# Side-chain changes in a minibinder against a Bradyrhizobium DUF3467 protein

The starting design is a 72-residue, three-helix minibinder directed at a DUF3467 domain-containing protein from an unclassified Bradyrhizobium.

Starting design: SEKIVKSFRKALLALVDEVREKKNLTKKGLKIYLKPLYRENIEDHRDKGKFESEEAFSKAYEEGLKFIESLD

Target: MNDATRNLAEQPPLTIQSVDVPDLQETFADSIGFVFFDGQTLRINFAVTRFGQAQQSGAVVAQRLPACRLVLTPGAAVELMNQIQQLTARMIQAGVLKPTAESSGRN

Co-folded model of the target and the binder:
Amino acid sequence: MNDATRNLAEQPPLTIQSVDVPDLQETFADSIGFVFFDGQTLRINFAVTRFGQAQQSGAVVAQRLPACRLVLTPGAAVELMNQIQQLTARMIQAGVLKPTAESSGRN
Amino acid sequence: SEKIVKSFRKALLALVDEVREKKNLTKKGLKIYLKPLYRENIEDHRDKGKFESEEAFSKAYEEGLKFIESLD
């Protein structure tokens, strides 16, 4: 087989450009409903809490509503995990999260 | 409008113990978590036409933020 029959280097290198989508809406979420791996993708169901008014005995009723569902490739899921780990470290340094001093995370 | 803020204060208080324990938040972290949650809910109420005016909404918004800031 011919290893190089043509000048394929005449094209510039592939460049990935970030393109803005001005109408893209942000979705608020305050919790995760569940996370599921279907054998090919990671599926994350995000949720939002809505405060209710129903309180006959003084009880406060809150509803948990689905906010969005993401489907991630395994590679995207790993990238997200790495980014969240870095964020968590910064949140501890900023005094937002408590340090993880106690750990039963013996693996 | 003040009934709305009172109801939302109850909801926020009911969440404090669960959120602080379950999400490993400091006092500072709790306030950072609760403020956008409150904003999202009060804005949803406004979007549903539950406030008489923009002034009533703005007052309820500020009162809720002050309440969250006062949490220990």

The binder surrounds the target's Phe51, a strand residue, with Phe8, Ala11, Leu12 and Leu15 from helix 1 and Leu37 and Asn41 from helix 2. Helix 2 also meets the target's Phe28, Asp30 and Arg50. In the loop between these helices, Asn24 and Thr26 hydrogen-bond to the target backbone in the stretch from Gly95 to Lys98.

All structures and shifts in binding described here are computed, not measured.

## Step 1: Y33H and P36G

Together, Y33H and P36G in helix 2 are predicted to boost binding, and the variant becomes the running best. Tyr33 lay against the target's Asp30 and hydrogen-bonded to its backbone, while Pro36 rested on target Phe28; the smaller replacements only graze these partners. Elsewhere, binder Ser7 and Phe8 reach target Val60, and binder Phe57 reaches Phe51, suggesting that less bulk lets the helices settle differently.

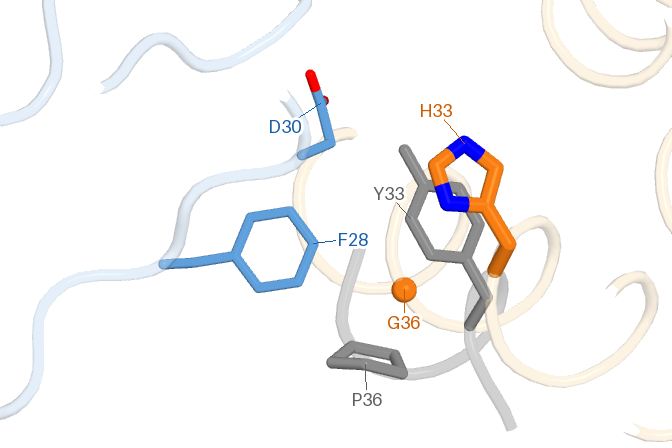
Y33H and P36G beside target Phe28 and Asp30, with old side chains in gray, new ones in orange and target residues in blue. Each close-up shows one of several predicted models, with close polar atoms joined by dashes; the text goes by what most predictions agree on, which may be fewer bonds.

## Step 2: L15Y, N24G and E40D

With L15Y, N24G and E40D, the design ranks lower than the running best and is set aside. Tyr15 keeps leucine's contact with target Phe51 but not Thr49. Gly24 retains only the main-chain hydrogen bond to target Lys98, and Asp40 preserves the salt bridge to target Arg50. The cost may lie along helix 1, where Ser7 and Phe8 leave the target's Val60 and Leu12 leaves its Phe51.

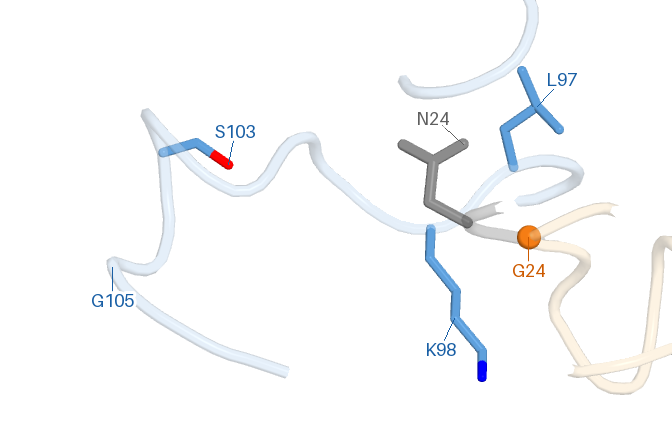
N24G with target Leu97, Lys98, Ser103 and Gly105.

## Step 3: T26V, L37Y and E52P

The T26V, L37Y and E52P variant is expected to be a much weaker binder, and it cannot be placed reliably on the target. Valine lacks the hydroxyl through which Thr26 bonded to the backbone of target Gly95 and Val96, a plausible cause. However, Leu37 lay against target Asp30 and Glu52 grazed target Gln53, so those changes may also matter.

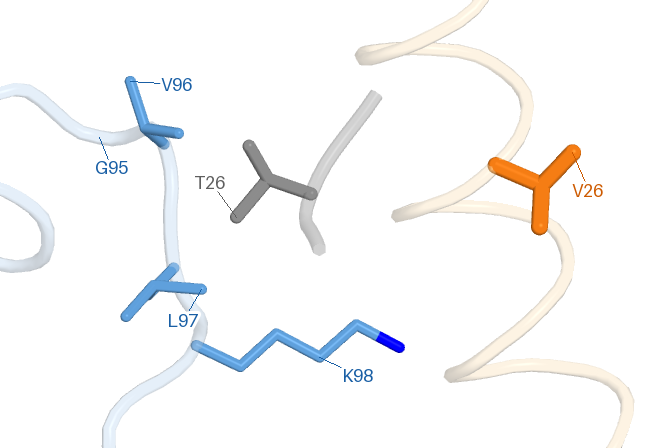
T26V laid onto the earlier design's pose, with target Gly95, Val96, Leu97 and Lys98.

## Step 4: L37N and N41S

L37N and N41S are expected to hurt and are not kept. Asn37 replaces leucine's packing against target Asp30 with a hydrogen bond. The shorter Ser41 still bonds to the backbone of target Phe51 but loses asparagine's reach to Thr49 and Arg50, and binder Phe57 leaves Phe51. The new polar contact apparently does not cover these losses.

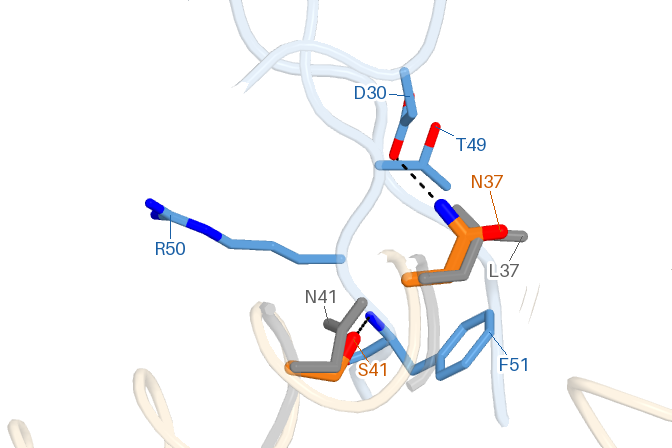
N41S and L37N among target Asp30, Thr49, Arg50 and Phe51.

## Step 5: L15V, K22R and E40L

Combining L15V, K22R and E40L is predicted to diminish binding. Leu40 lies against the target's Phe28, Val48 and Arg50 but, being uncharged, forfeits the salt bridge to Arg50. Val15 holds target Phe51 and loses Thr49, while position 22 stays clear of the target with either side chain. The lost charge pair is one likely contributor.

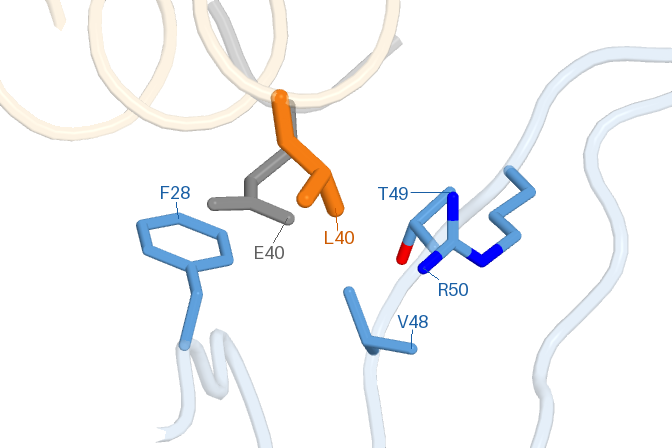
E40L with target Phe28, Val48, Thr49 and Arg50.

## Step 6: N24G, E40D and H45Y

The design carrying N24G, E40D and H45Y ranks higher and becomes the running best. His45 had no lasting contact, whereas the longer Tyr45 hydrogen-bonds to the backbone of target Phe51. Gly24 and Asp40 behave as in step 2. Binder Ser7 gains a bond to the backbone of target Val60, and binder Leu37 shifts from Asp30 to Phe51. Tyr45 is a likely source of the gain, though it is not tested alone.

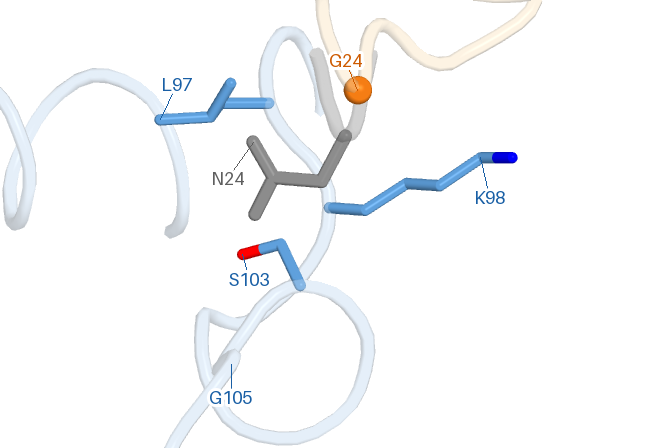
N24G near target Leu97, Lys98, Ser103 and Gly105.

## Step 7: I4L and L15Y

I4L with L15Y is expected to hurt greatly, leaving no dependable model of the complex. In the running best, Ile4 only brushes target Gln53, and Leu15 rests on target Phe51. These contacts do not explain so large a drop.

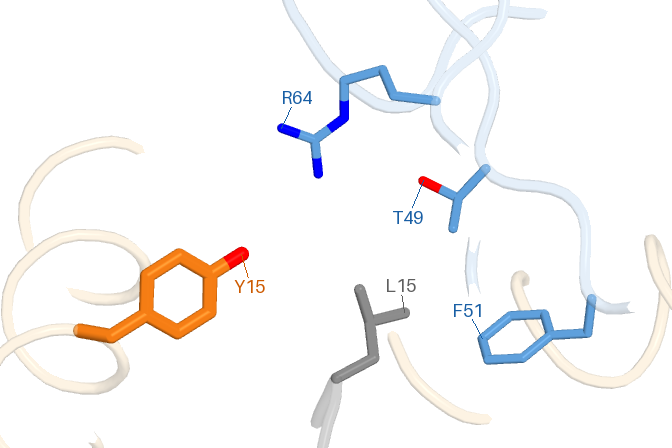
L15Y laid onto the earlier design's pose, with target Thr49, Phe51 and Arg64.

## Step 8: F8M, T26Y and L37W

After F8M, T26Y and L37W, the design ranks far lower, and its placement is again uncertain. The changes remove the Phe8 ring from target Phe51 and Val60, enlarge Leu37 beside Phe51, and put a bulky ring where Thr26 bonded to the target's loop. Any of these could disrupt the fit.

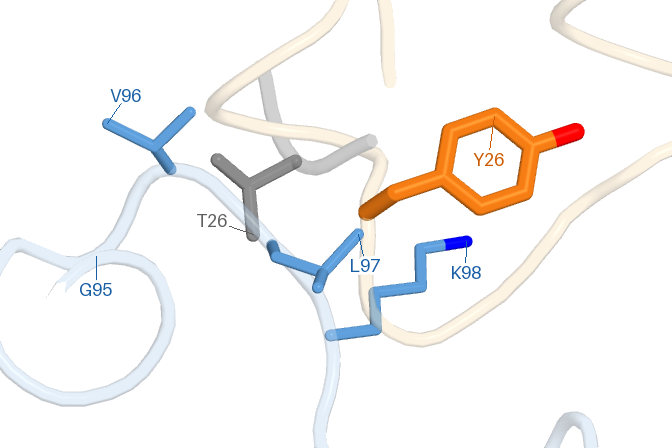
T26Y laid onto the earlier design's pose, beside target Gly95 through Lys98.

## Step 9: S7T, A11P and L12F

A weaker binder is expected from S7T, A11P and L12F. Thr7 loses serine's hydrogen bond and contact with target Val60 and merely skims Gly52; binder Phe8 also leaves Val60. Pro11 and Phe12 keep their predecessors' partners, although proline, lacking a backbone amide hydrogen, may strain helix 1.

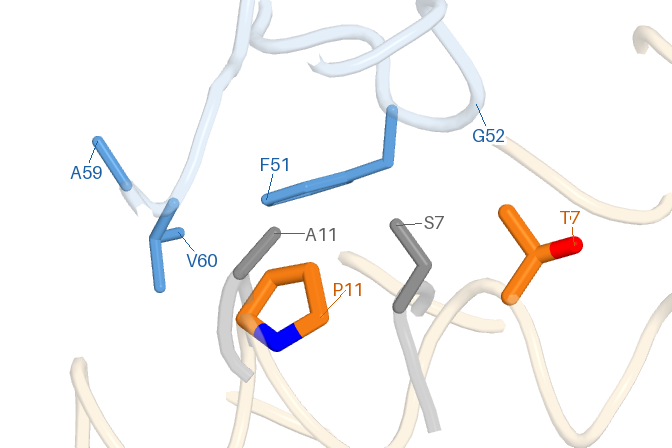
A11P and S7T with target Phe51, Gly52, Ala59 and Val60.

## Step 10: N41W and F57L

N41W and F57L are predicted to diminish binding sharply. Trp41 lies against target Arg50 and Phe51 but does not reproduce asparagine's hydrogen bonds to the backbone of Thr49 and Phe51. In helix 3, Leu57 loses the contact that phenylalanine made with target Phe51. Binder Ser7 and Phe8 also part from Val60.

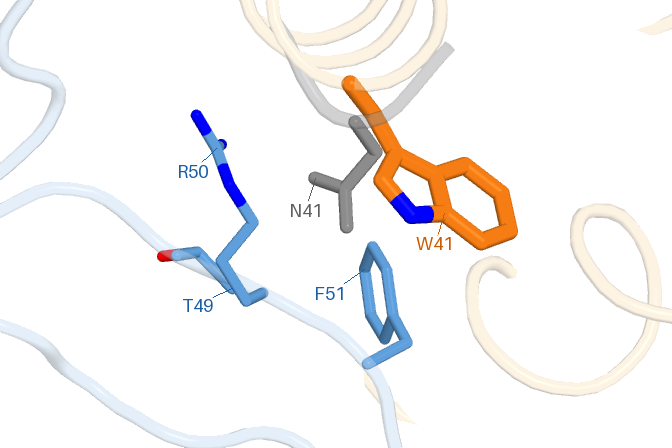
N41W against target Thr49, Arg50 and Phe51.

## Step 11: L25Q and F57L

Pairing L25Q with F57L gives a design that ranks lower. Gln25, like leucine, only skims the target's loop. Leu57 again misses target Phe51, and binder Ser7 and Phe8 again leave Val60, though binder Glu18 gains a salt bridge to target Arg64. The milder drop than in step 10, which shares F57L, suggests that N41W costs more than L25Q.

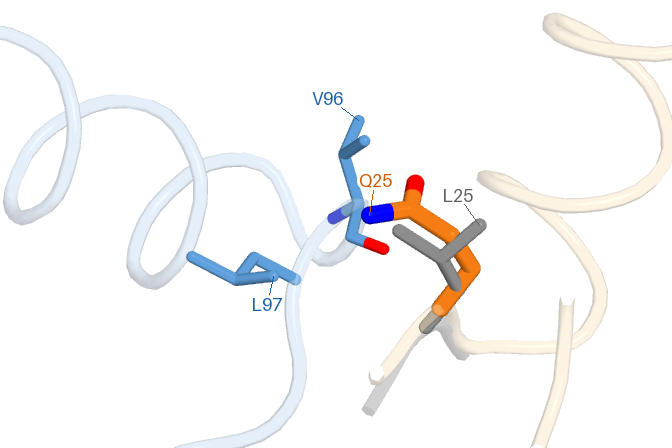
L25Q beside target Val96 and Leu97.

## Step 12: S7V, L12S and L15D

S7V, L12S and L15D are expected to make a far weaker binder. Both leucines touched target Phe51, and neither polar replacement keeps a stable contact, consistent with that ring favoring nonpolar neighbors. Val7 cannot make serine's hydrogen bond to target Val60 and sits against Gly52 and Gln53 instead.

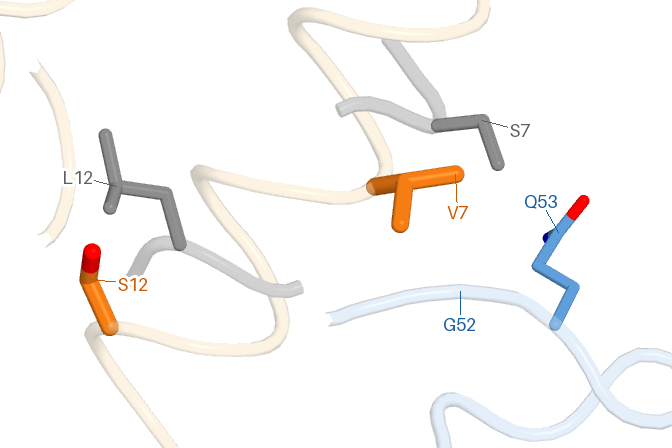
S7V and L12S with target Gly52 and Gln53, the old binder laid onto the new pose.

## Step 13: L15Y, K23W and E43R

As a set, L15Y, K23W and E43R are expected to help, and they join the running best. Tyr15 extends leucine's contact with target Phe51 to Thr49, while Trp23 lightly brushes target Asp30 and Leu97. Binder Arg43 and Lys22 come near target Arg50 and Arg64, respectively, pairings that would normally repel. The contacts explain little of the gain, and steps 2 and 7 suggest that the value of Tyr15 depends on the accompanying changes.

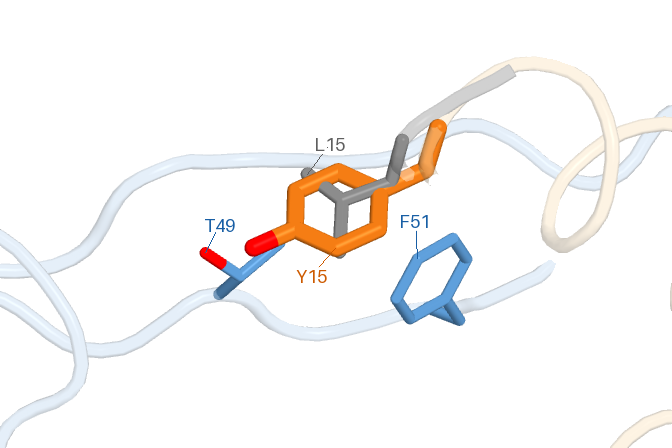
L15Y against target Thr49 and Phe51.

## Step 14: H33K and L37V

The H33K and L37V variant ranks far below the new running best. Lys33 hydrogen-bonds to the backbone of target Asp30, where histidine simply rested against the residue. The shorter Val37 keeps target Phe51 but trades Thr49 for Asp30. Binder Ser7 and Phe8 lose Val60, which suggests that changes in helix 2 can unseat helix 1.

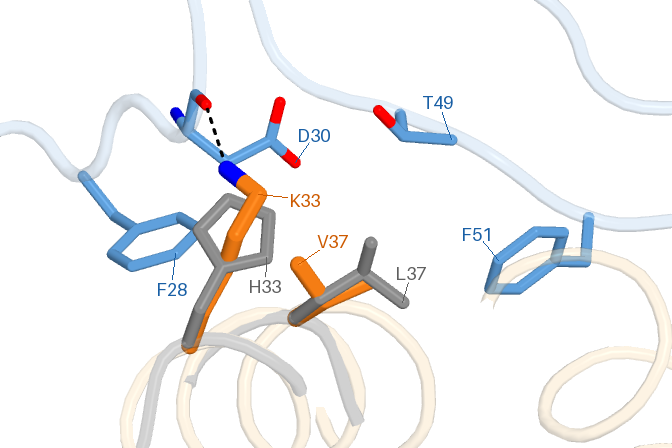
L37V and H33K with target Phe28, Asp30, Thr49 and Phe51.

## Step 15: I4V, L25A and D40Y

I4V, L25A and D40Y are predicted to diminish binding substantially. Tyr40 stays on target Phe28 and hydrogen-bonds to Glu26, but the salt bridge to Arg50 disappears, as does binder Asn41's bond to Phe51. Val4 eases off target Gln53, and Ala25 remains marginal. As in step 5, the lost negative charge probably contributes.

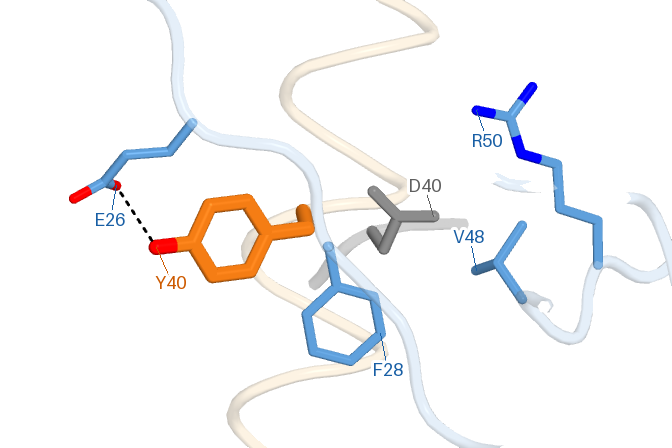
D40Y among target Glu26, Phe28, Val48 and Arg50.

## Step 16: F8W and L12F

F8W and L12F leave predicted binding about the same, so the running best stands. Trp8 keeps target Phe51 and Val60 and adds Gly52, Phe12 stays on Phe51, and binder Tyr15 loses Thr49. Larger aromatic side chains appear to fit here without a net benefit.

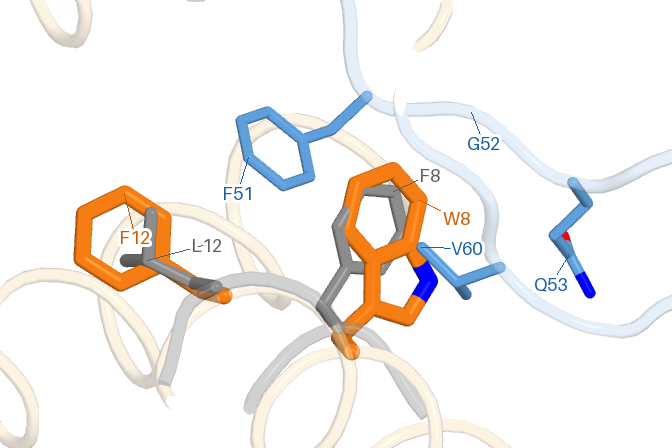
F8W and L12F with target Phe51, Gly52, Gln53 and Val60.

## Step 17: G24N, L37A and D40E

G24N, L37A and D40E are expected to hurt considerably. Asn24 restores a side-chain bond to the backbone of target Lys98, and Glu40 keeps the salt bridge to Arg50. Ala37 retains target Phe51 but loses Thr49, and binder Ser7 and Phe8 come away from Val60. Shortening Leu37 is a plausible cause, although the other changes undo part of step 6.

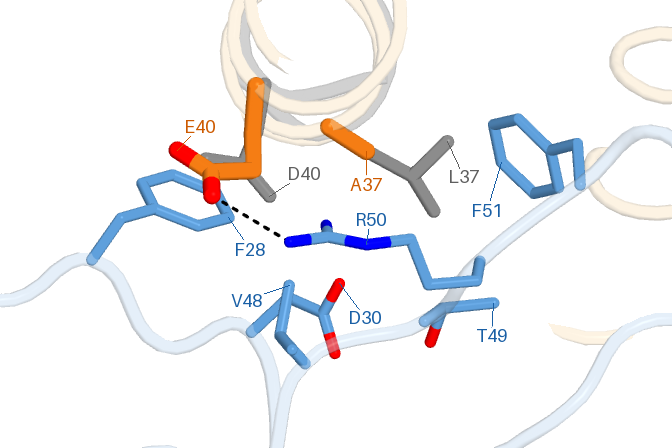
L37A and D40E with target Phe28, Asp30 and Val48 through Phe51.

## Step 18: A11E, L37Y and F57Y

With A11E, L37Y and F57Y, a much weaker binder is expected. Glu11 adds a hydrogen bond to the backbone of target Gly52, and Tyr37 keeps leucine's partners. However, Tyr57 loses target Phe51, and binder Ser7 and Phe8 lose Val60. The larger side chains may displace their neighbors.

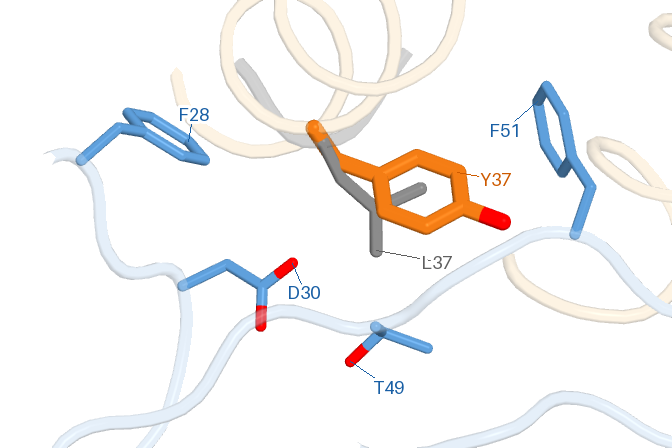
L37Y among target Phe28, Asp30, Thr49 and Phe51.

## The final design

The overall best design comes from step 13 and ranks far higher than the start. It carries L15Y, K23W, N24G, Y33H, P36G, E40D, E43R and H45Y.

Final design: SEKIVKSFRKALLAYVDEVREKWGLTKKGLKIHLKGLYRDNIRDYRDKGKFESEEAFSKAYEEGLKFIESLD

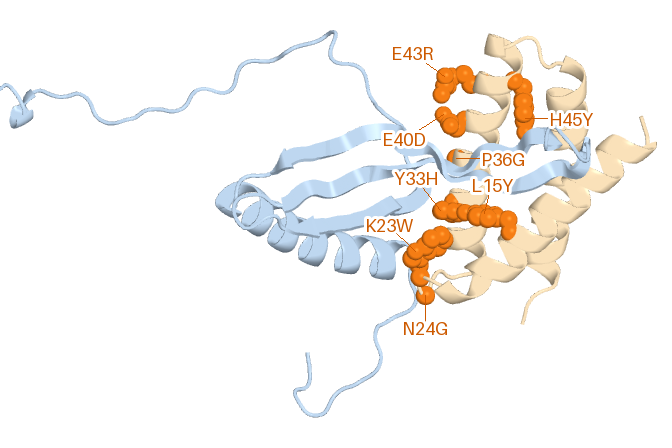
The whole final complex, with the target in pale blue, the binder in pale orange and side chains that differ from the start as orange spheres.

## What the target wants from a binder

The predictions favor a largely nonpolar enclosure for target Phe51, built from binder Phe8, Ala11, Leu12, Tyr15, Leu37 and Phe57. Positions 8 and 12 tolerate larger aromatics, while tyrosine at 15 depends on context. Ser7 and Phe8 are best kept against target Val60, since every variant that loses this contact ranks lower.

Around this core, the predictions favor side chains that hydrogen-bond to the target backbone: Thr26 to Gly95 and Val96, Asn41 to Thr49 and Phe51, and Tyr45 to Phe51. They also favor an acidic residue at binder position 40, facing target Arg50, and the smaller histidine and glycine at 33 and 36.

Because the changes come in groups, preferences at single positions remain inferences. On that basis, the predictions favor avoiding serine at 12 with aspartate at 15, an uncharged residue at 40, and replacement of Thr26, Leu37, Asn41 or Phe57.